# A nanobody against a DUF7296 protein, one step at a time

Let's begin with the surface that the binder covered. Our target was a DUF7296 domain-containing protein, possibly just one domain of it, and the nanobody lay across a short stretch of strand and the loops around it. That surface offered exposed tyrosines, several aspartates and a small hydrophobic patch.

The target sequence: MYFTFYQSNPGGFTIVNDSVCDVVIIETDTADQANKKAEEIGIYFDGCSTGNDCPCCGDRWDAQYSDDKGTEEPELYGVPVYEVKSGLFRSQAYIYHLDGTKEVVNFRDN

The starting nanobody: QVQLVESVGGLVQPGDSLRLSCAASGPDSSKMVIAWFRQVPGKEREFVSHIFLRFMIEYADSVEGRFTISRDSAKRTVYLQMNTLAPEDTAAYYCAAMEMRLGLEVRPENIDSWGQGTLVTVSS

Here is the predicted structure of the unmutated complex.
Amino acid sequence: MYFTFYQSNPGGFTIVNDSVCDVVIIETDTADQANKKAEEIGIYFDGCSTGNDCPCCGDRWDAQYSDDKGTEEPELYGVPVYEVKSGLFRSQAYIYHLDGTKEVVNFRDN
Amino acid sequence: QVQLVESVGGLVQPGDSLRLSCAASGPDSSKMVIAWFRQVPGKEREFVSHIFLRFMIEYADSVEGRFTISRDSAKRTVYLQMNTLAPEDTAAYYCAAMEMRLGLEVRPENIDSWGQGTLVTVSS
Repeated sequence: MYFTFYQSNPGGFTIVNDSVCDVVIIETDTADQANKKAEEIGIYFDGCSTGNDCPCCGDRWDAQYSDDKGTEEPELYGVPVYEVKSGLFRSQAYIYHLDGTKEVVNFRDN
Repeated sequence: QVQLVESVGGLVQPGDSLRLSCAASGPDSSKMVIAWFRQVPGKEREFVSHIFLRFMIEYADSVEGRFTISRDSAKRTVYLQMNTLAPEDTAAYYCAAMEMRLGLEVRPENIDSWGQGTLVTVSS
């Protein structure tokens, strides 16, 4: 199942590097496994409480709830990423497949 | 299915503030659009506000600048802070949930789950 992690922009910016970007999608069997894999990739949760994010701006990332089921395909806002015509201000997604491969999907610019 | 529980409403005077809450439970409840609607007897349900996660927020023109929607992910709760209340804000307020999907409008016919509603009365 695929679990979508949306990055907010505390401080007015998003983090983009080889491991994370606007949207990170992780394929695992459970939500708890997705959260664990996300942390291994460099995603951090509870950023305001841990001092990684400013409380005035909110957390950069939100964890999946343990009862979240995910989706059969990688999705952006409820639509399979391969069918998205416009990313609605999202530039790209990184997809971490269960077999260990990483895929990059670019959404339409401006 | 997603279940929605609204806070108790109230009777207030013009200019007062009131905060409503909507607790959402069930699988994938964190991934739904949560909306507030309101209804005056004899009229259709009117859109008030919606939120997805903590960042995709919209307001009806009639409440923009006075009402604020927010989300506490840890408590699985969405709040509607209603400031500068006026008699025309008197209505039954409903929490609603729908699937997040690009191109799907927040309208009553697209709502998957409704709360029972809570009455807000602003005295004249």

Numbering runs sequentially along each chain, with no antibody scheme. Every structure here was computed, and every statement about binding came from a prediction about the interface, with nothing measured.

At the start, the binder's CDR1 lay against the target loop running from Q64 to K69. CDR2 covered the target's Y6 and Y77 and reached D59 and D62, while CDR3 met Y77, G78, V79 and L88. At each step, a script made one or two replacements in the best design so far, which we'll call the template.

## 1. K31Y

The predicted outcome of K31Y was a large improvement in engagement of the target. In CDR1, the lysine had only hydrogen-bonded to the target's Q64. Tyrosine kept that bond, added one to the backbone of T4, and packed against Q64, D68, G70 and T71. A broad ring with a polar tip probably suited this polar surface. The binder's D28 also gained hydrogen bonds to the target's D68 and G70, and its R54 traded a backbone bond with D59 for a salt bridge. This became the template.

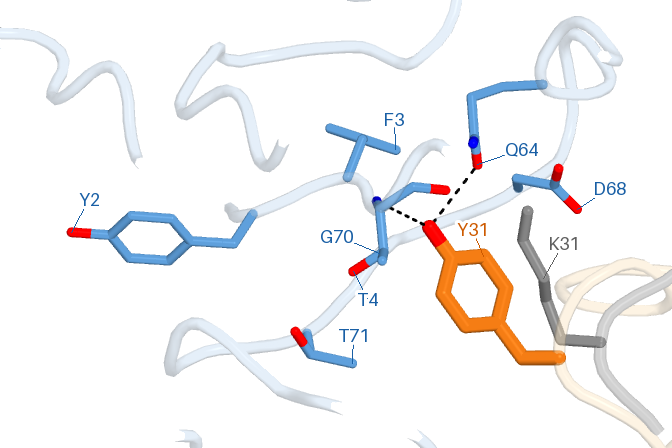
K31Y, with the old side chain in gray, the new one in orange, and target residues including T4, Q64 and D68 in blue. These views use one predicted model apiece and draw its polar contacts as dashes; a bond that most other predictions lack is treated as absent in the text.

## 2. Y31L+R101L

Variant Y31L+R101L was predicted to lower affinity sharply. The model could no longer place the binder with confidence. Leucine lacked the hydroxyl and ring that Y31 had brought to the target's T4 and Q64, whereas R101 in CDR3 had only grazed Y77, G78 and V79. That made position 31 the likelier culprit, though the pair did not prove it.

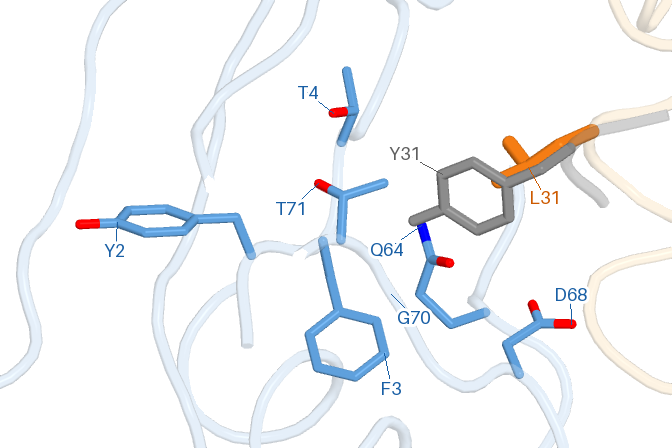
Y31L beside the target's T4, Q64, D68 and T71.

## 3. L102K

L102K was flagged for a possible large loss of predicted affinity. This CDR3 leucine had packed against the target's Y77, V79 and L88 and formed a backbone-to-backbone hydrogen bond with Y77. Lysine held no lasting contact, and the binder's F55 and S73 lost their contacts with the target's S8 and D62. A charged tip presumably fitted poorly on that greasy patch.

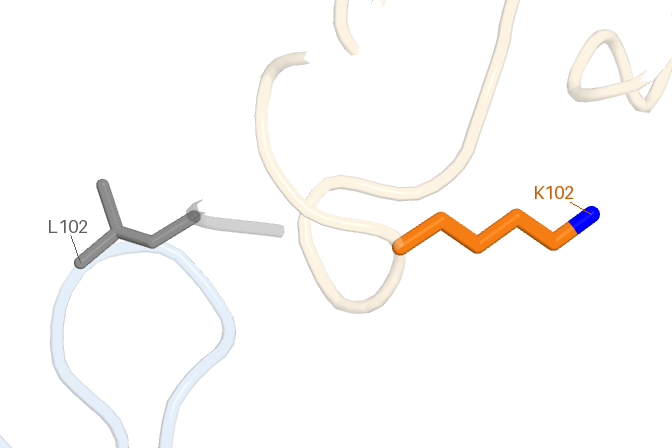
L102K, with the old binder laid onto the new pose and no target residue near enough to draw.

## 4. F52Q

With F52Q in the binder, predicted binding went far down. The CDR2 phenylalanine had rested against both Y6 and Y77 of the target, and with glutamine no reliable complex emerged. A flexible amide was probably a poor substitute for a ring linking those tyrosines.

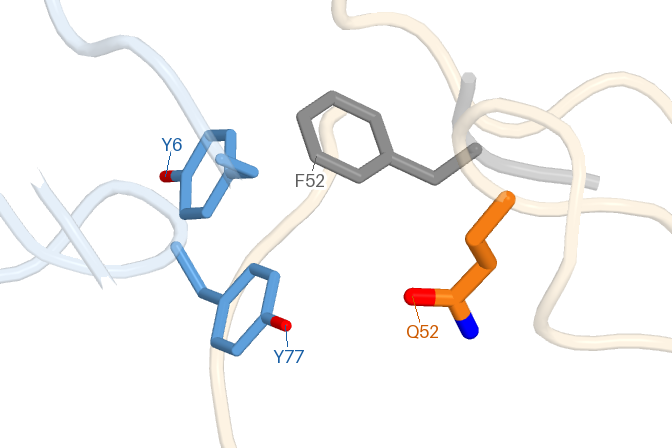
F52Q with the target's Y6 and Y77.

## 5. M100Q+L102I

For M100Q+L102I, the computed outcome was a heavy loss. Both CDR3 residues had leaned on the target's Y77, and now the binder's placement was uncertain. Glutamine added polarity, while isoleucine moved a branch next to the backbone that had bonded to Y77. Either could have done the damage.

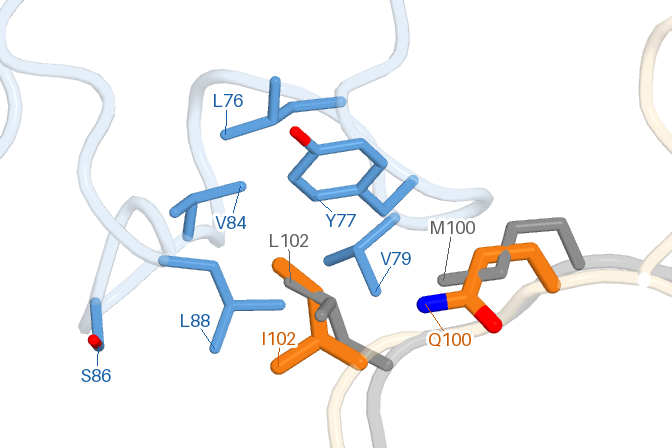
M100Q+L102I near the target's Y77, V79 and L88.

## 6. R54M+L102M

Variant R54M+L102M came out as strongly affinity-lowering in the prediction. No trustworthy pose was found. Methionine at CDR2 position 54 could not replace arginine's salt bridges to the target's D59 and D62. At 102 it stayed hydrophobic but offered a different shape to Y77, V79 and L88. The two effects could not be separated.

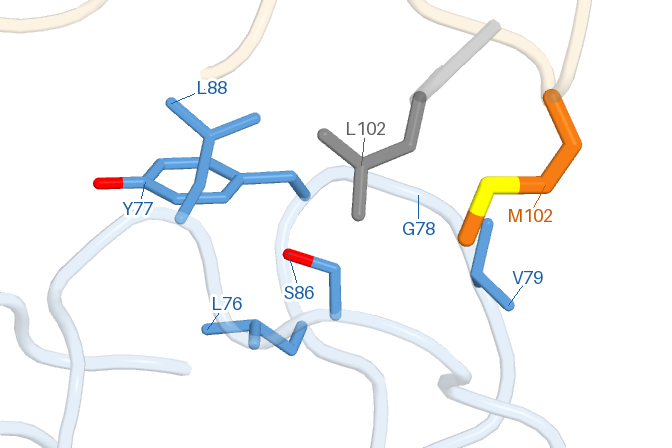
L102M laid onto the earlier design's pose, near the target's Y77, V79 and L88.

## 7. F55P+R101Y

The flag on F55P+R101Y was a possible steep drop in computed affinity. F55 in CDR2 had packed against the target's Y6 and S8, while R101 had made only glancing contact. The variant had no dependable pose. Proline removed a ring and constrained the backbone, a plausible cause, although the new tyrosine may have contributed.

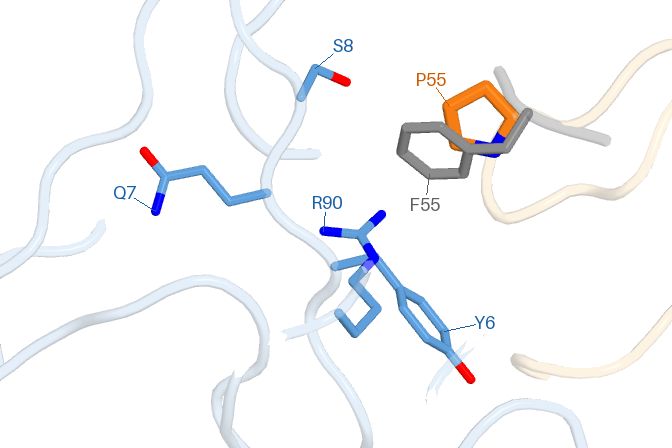
F55P laid onto the earlier design's pose, beside the target's Y6 and S8.

## 8. D28G

When D28G was made, modelled binding went down. You might have expected relief, since this CDR1 aspartate sat near the like charge of the target's D68. But it had also hydrogen-bonded to the backbone of K69 and G70, and glycine merely brushed D68. The binder's Y31 lost its bond to T4 and its packing on Q64 and G70 too, suggesting that D28 helped hold the loop in place.

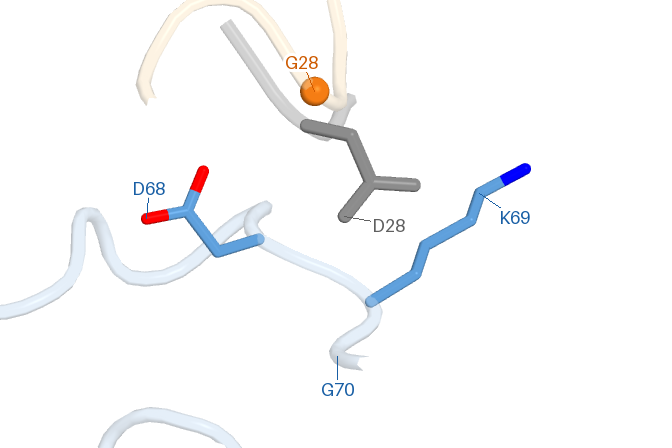
D28G beside the target's D68, K69 and G70.

## 9. F55S+M56I

The predicted result of F55S+M56I was much weaker engagement. These CDR2 neighbors had covered the target's Y6 and S8, and L88, respectively. Afterwards, the model could not settle on a complex. Serine offered far less packing surface, and isoleucine was shorter and stiffer than methionine, so both were suspects.

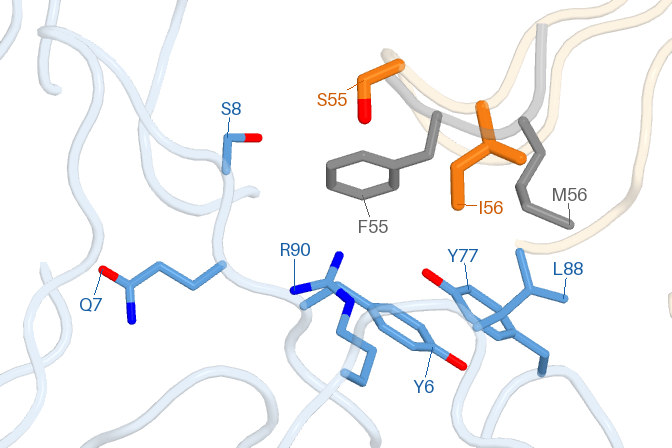
F55S+M56I laid onto the earlier design's pose, near the target's Y6, S8 and L88.

## 10. F55Y+L102F

Variant F55Y+L102F was expected to lower affinity greatly. Its docking was unreliable, even though both side chains could in principle still pack. An added hydroxyl near the target's Y6 and S8, or a bulkier ring against Y77, V79 and L88, may have been too much.

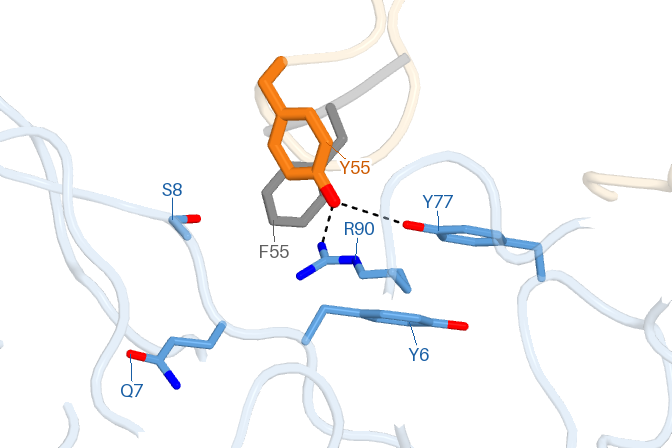
F55Y with the target's Y6, Q7, S8 and R90.

## 11. Y31T+F52N

Y31T+F52N drew a flag for a possible major loss in predicted affinity. Small polar residues replaced the ring beside the target's Q64 and the ring against Y6 and Y77, and no convincing pose remained. This agreed with steps 1 and 4, without telling us which replacement cost more.

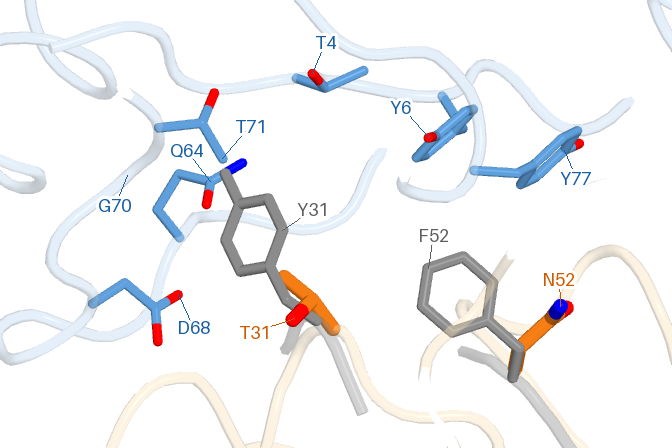
Y31T+F52N with the target's T4, Y6, Q64 and Y77.

## 12. F52R

Putting F52R into the binder sent predicted binding far down. Arginine can stack on aromatic rings, yet the contacts with the target's Y6 and Y77 gave way to an uncertain placement. Together with glutamine, it suggested that this site preferred a nonpolar ring.

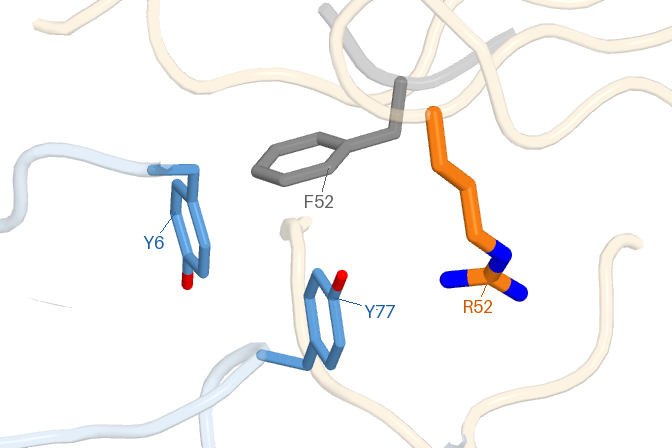
F52R laid onto the earlier design's pose, beside the target's Y6 and Y77.

## 13. P27V+R54V

The modelled outcome of P27V+R54V was a large loss. P27 in CDR1 had packed on the target's K69, and R54 had paired with D59 and D62. The variant could not be positioned reliably. As in step 6, the positive charge was gone, but loosening CDR1 may also have mattered.

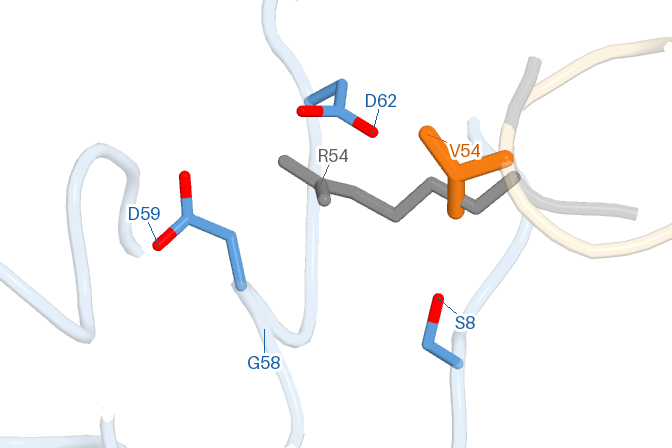
R54V laid onto the earlier design's pose, near the target's D59 and D62.

## 14. D28G+F55L

Variant D28G+F55L was classed as markedly affinity-lowering by the prediction. Glycine again only skimmed the target's D68. Leucine still packed on Y6 and S8, and the binder's S73 gained contact with D62. The pair fared worse than D28G alone, hinting that leucine added a cost, which the contacts did not explain.

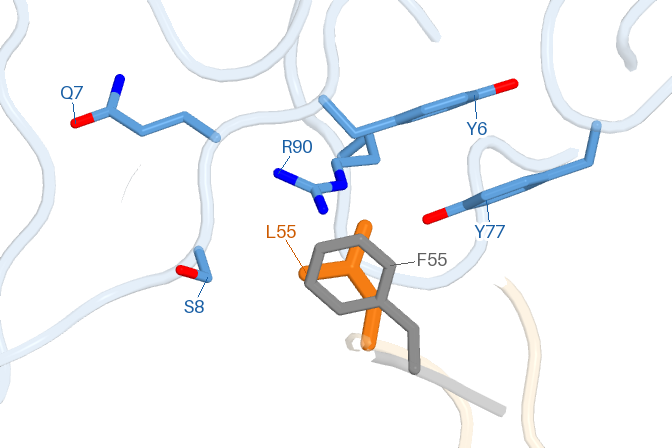
F55L beside the target's Y6, S8 and Y77.

## 15. D28L+Y31D

For D28L+Y31D, the flag was a possible severe loss of computed affinity. No credible complex was modelled. Leucine could not offer side-chain hydrogen bonds to the target's K69 and G70 backbone, and aspartate traded the ring at 31 for a negative charge near D68. Either might have unsettled CDR1.

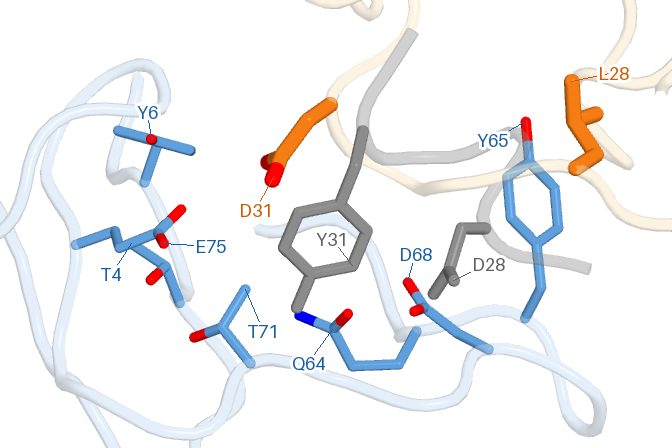
D28L+Y31D with the target's T4, Q64, Y65 and D68.

## 16. R54K+E99K

With R54K+E99K, predicted binding went up. Lysine at 54 kept the salt bridge to the target's D62 and met D59 through its backbone instead. Position 99 in CDR3 had no stable contact before or after. The binder's Y31 and L102 even lost packing on G70 and V79, so contacts did not explain the gain. A more positive binder may have suited this acidic target. Both replacements entered the template.

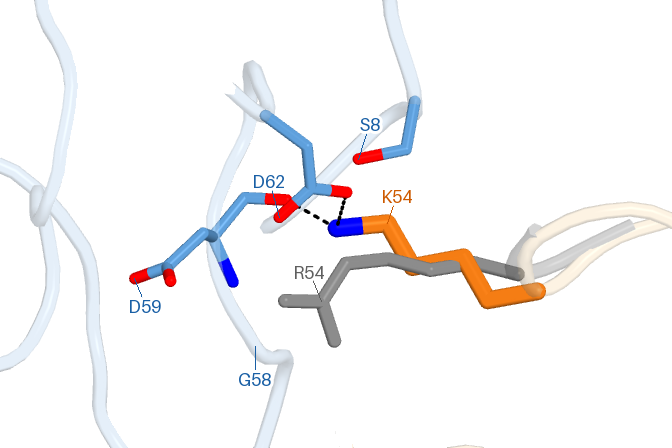
R54K beside the target's S8, D59 and D62.

## 17. Y31S+R101L

The computed outcome of Y31S+R101L was a large loss against the new template. Leucine at 101 packed on the target's G78, but serine kept no regular contact where tyrosine had reached T4, Q64 and D68. The binder's F52 and F55 also came off Y6, and F55 off S8. A hydroxyl without the ring's reach seemed insufficient, though R101L was never tested alone.

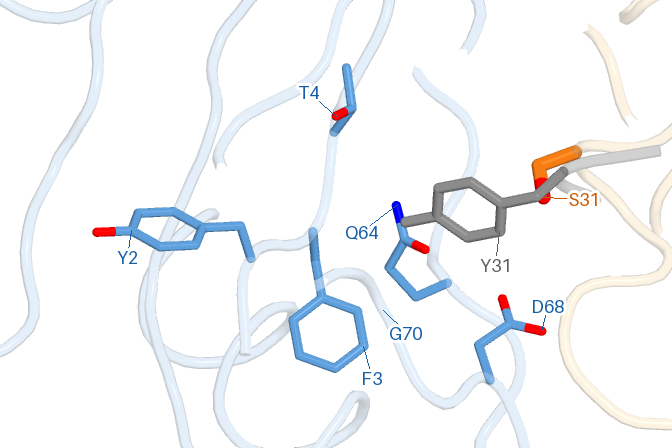
Y31S near the target's T4, Q64 and D68.

## 18. M56L+E58K

Variant M56L+E58K was predicted to enhance affinity. In CDR2, leucine at 56 kept the packing on the target's Y77 but gave up L88, and neither residue at 58 touched the target consistently. Again a glutamate had become a lysine, so longer-range electrostatics was a plausible but unisolated cause. Both replacements were kept.

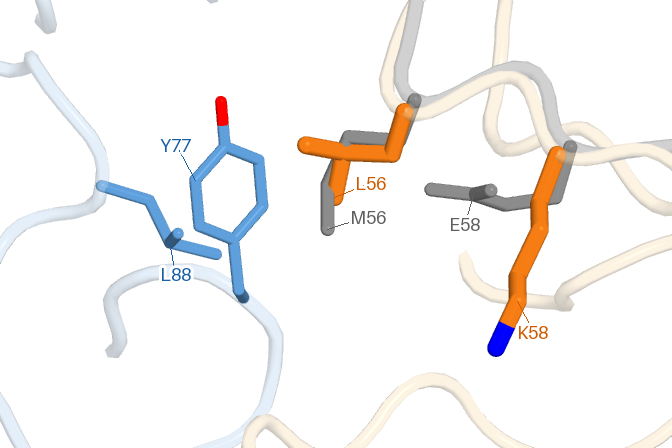
M56L+E58K with the target's Y77 and L88.

## What this target wants

The best design overall was K31Y+R54K+M56L+E58K+E99K, with a confidently modelled interface and far better predicted binding than the start.

Its sequence: QVQLVESVGGLVQPGDSLRLSCAASGPDSSYMVIAWFRQVPGKEREFVSHIFLKFLIKYADSVEGRFTISRDSAKRTVYLQMNTLAPEDTAAYYCAAMKMRLGLEVRPENIDSWGQGTLVTVSS

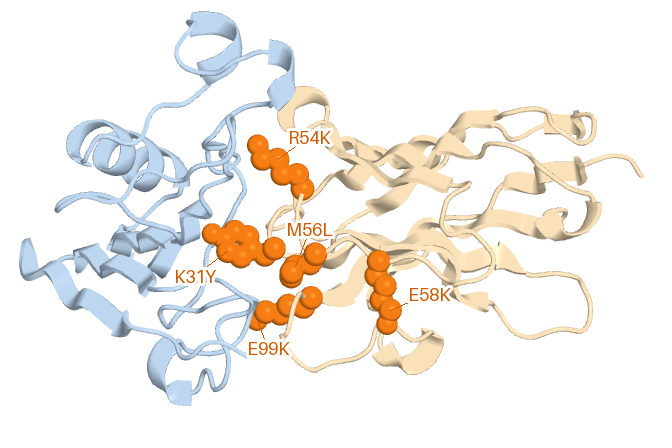
The whole final complex, with the target in pale blue, the binder in pale orange, and side chains that differ from the start as orange spheres.

So what did the predictions favor? In CDR1, they favored tyrosine at 31, reaching the target's T4 and Q64, supported by aspartate at 28. In CDR2, they favored phenylalanine at 52 against Y6 and Y77. In CDR3, they favored leucine at 102 on the patch around Y77 and L88. Each of these had a single replacement as evidence.

Paired replacements gave softer support for phenylalanine at 55, a positive side chain at 54 facing D59 and D62, hydrophobic residues at 56 and 100 against Y77, and lysine over glutamate at 58 and 99. The framework's R71, S73 and R76 also met the target's Y65, with R76 pairing with D67, but these went untested.

The predictions argued against shrinking the ring at 31, putting glycine at 28, or bringing polar or charged groups to 52 and 102. Added positive charge looked most promising away from the hydrophobic contacts.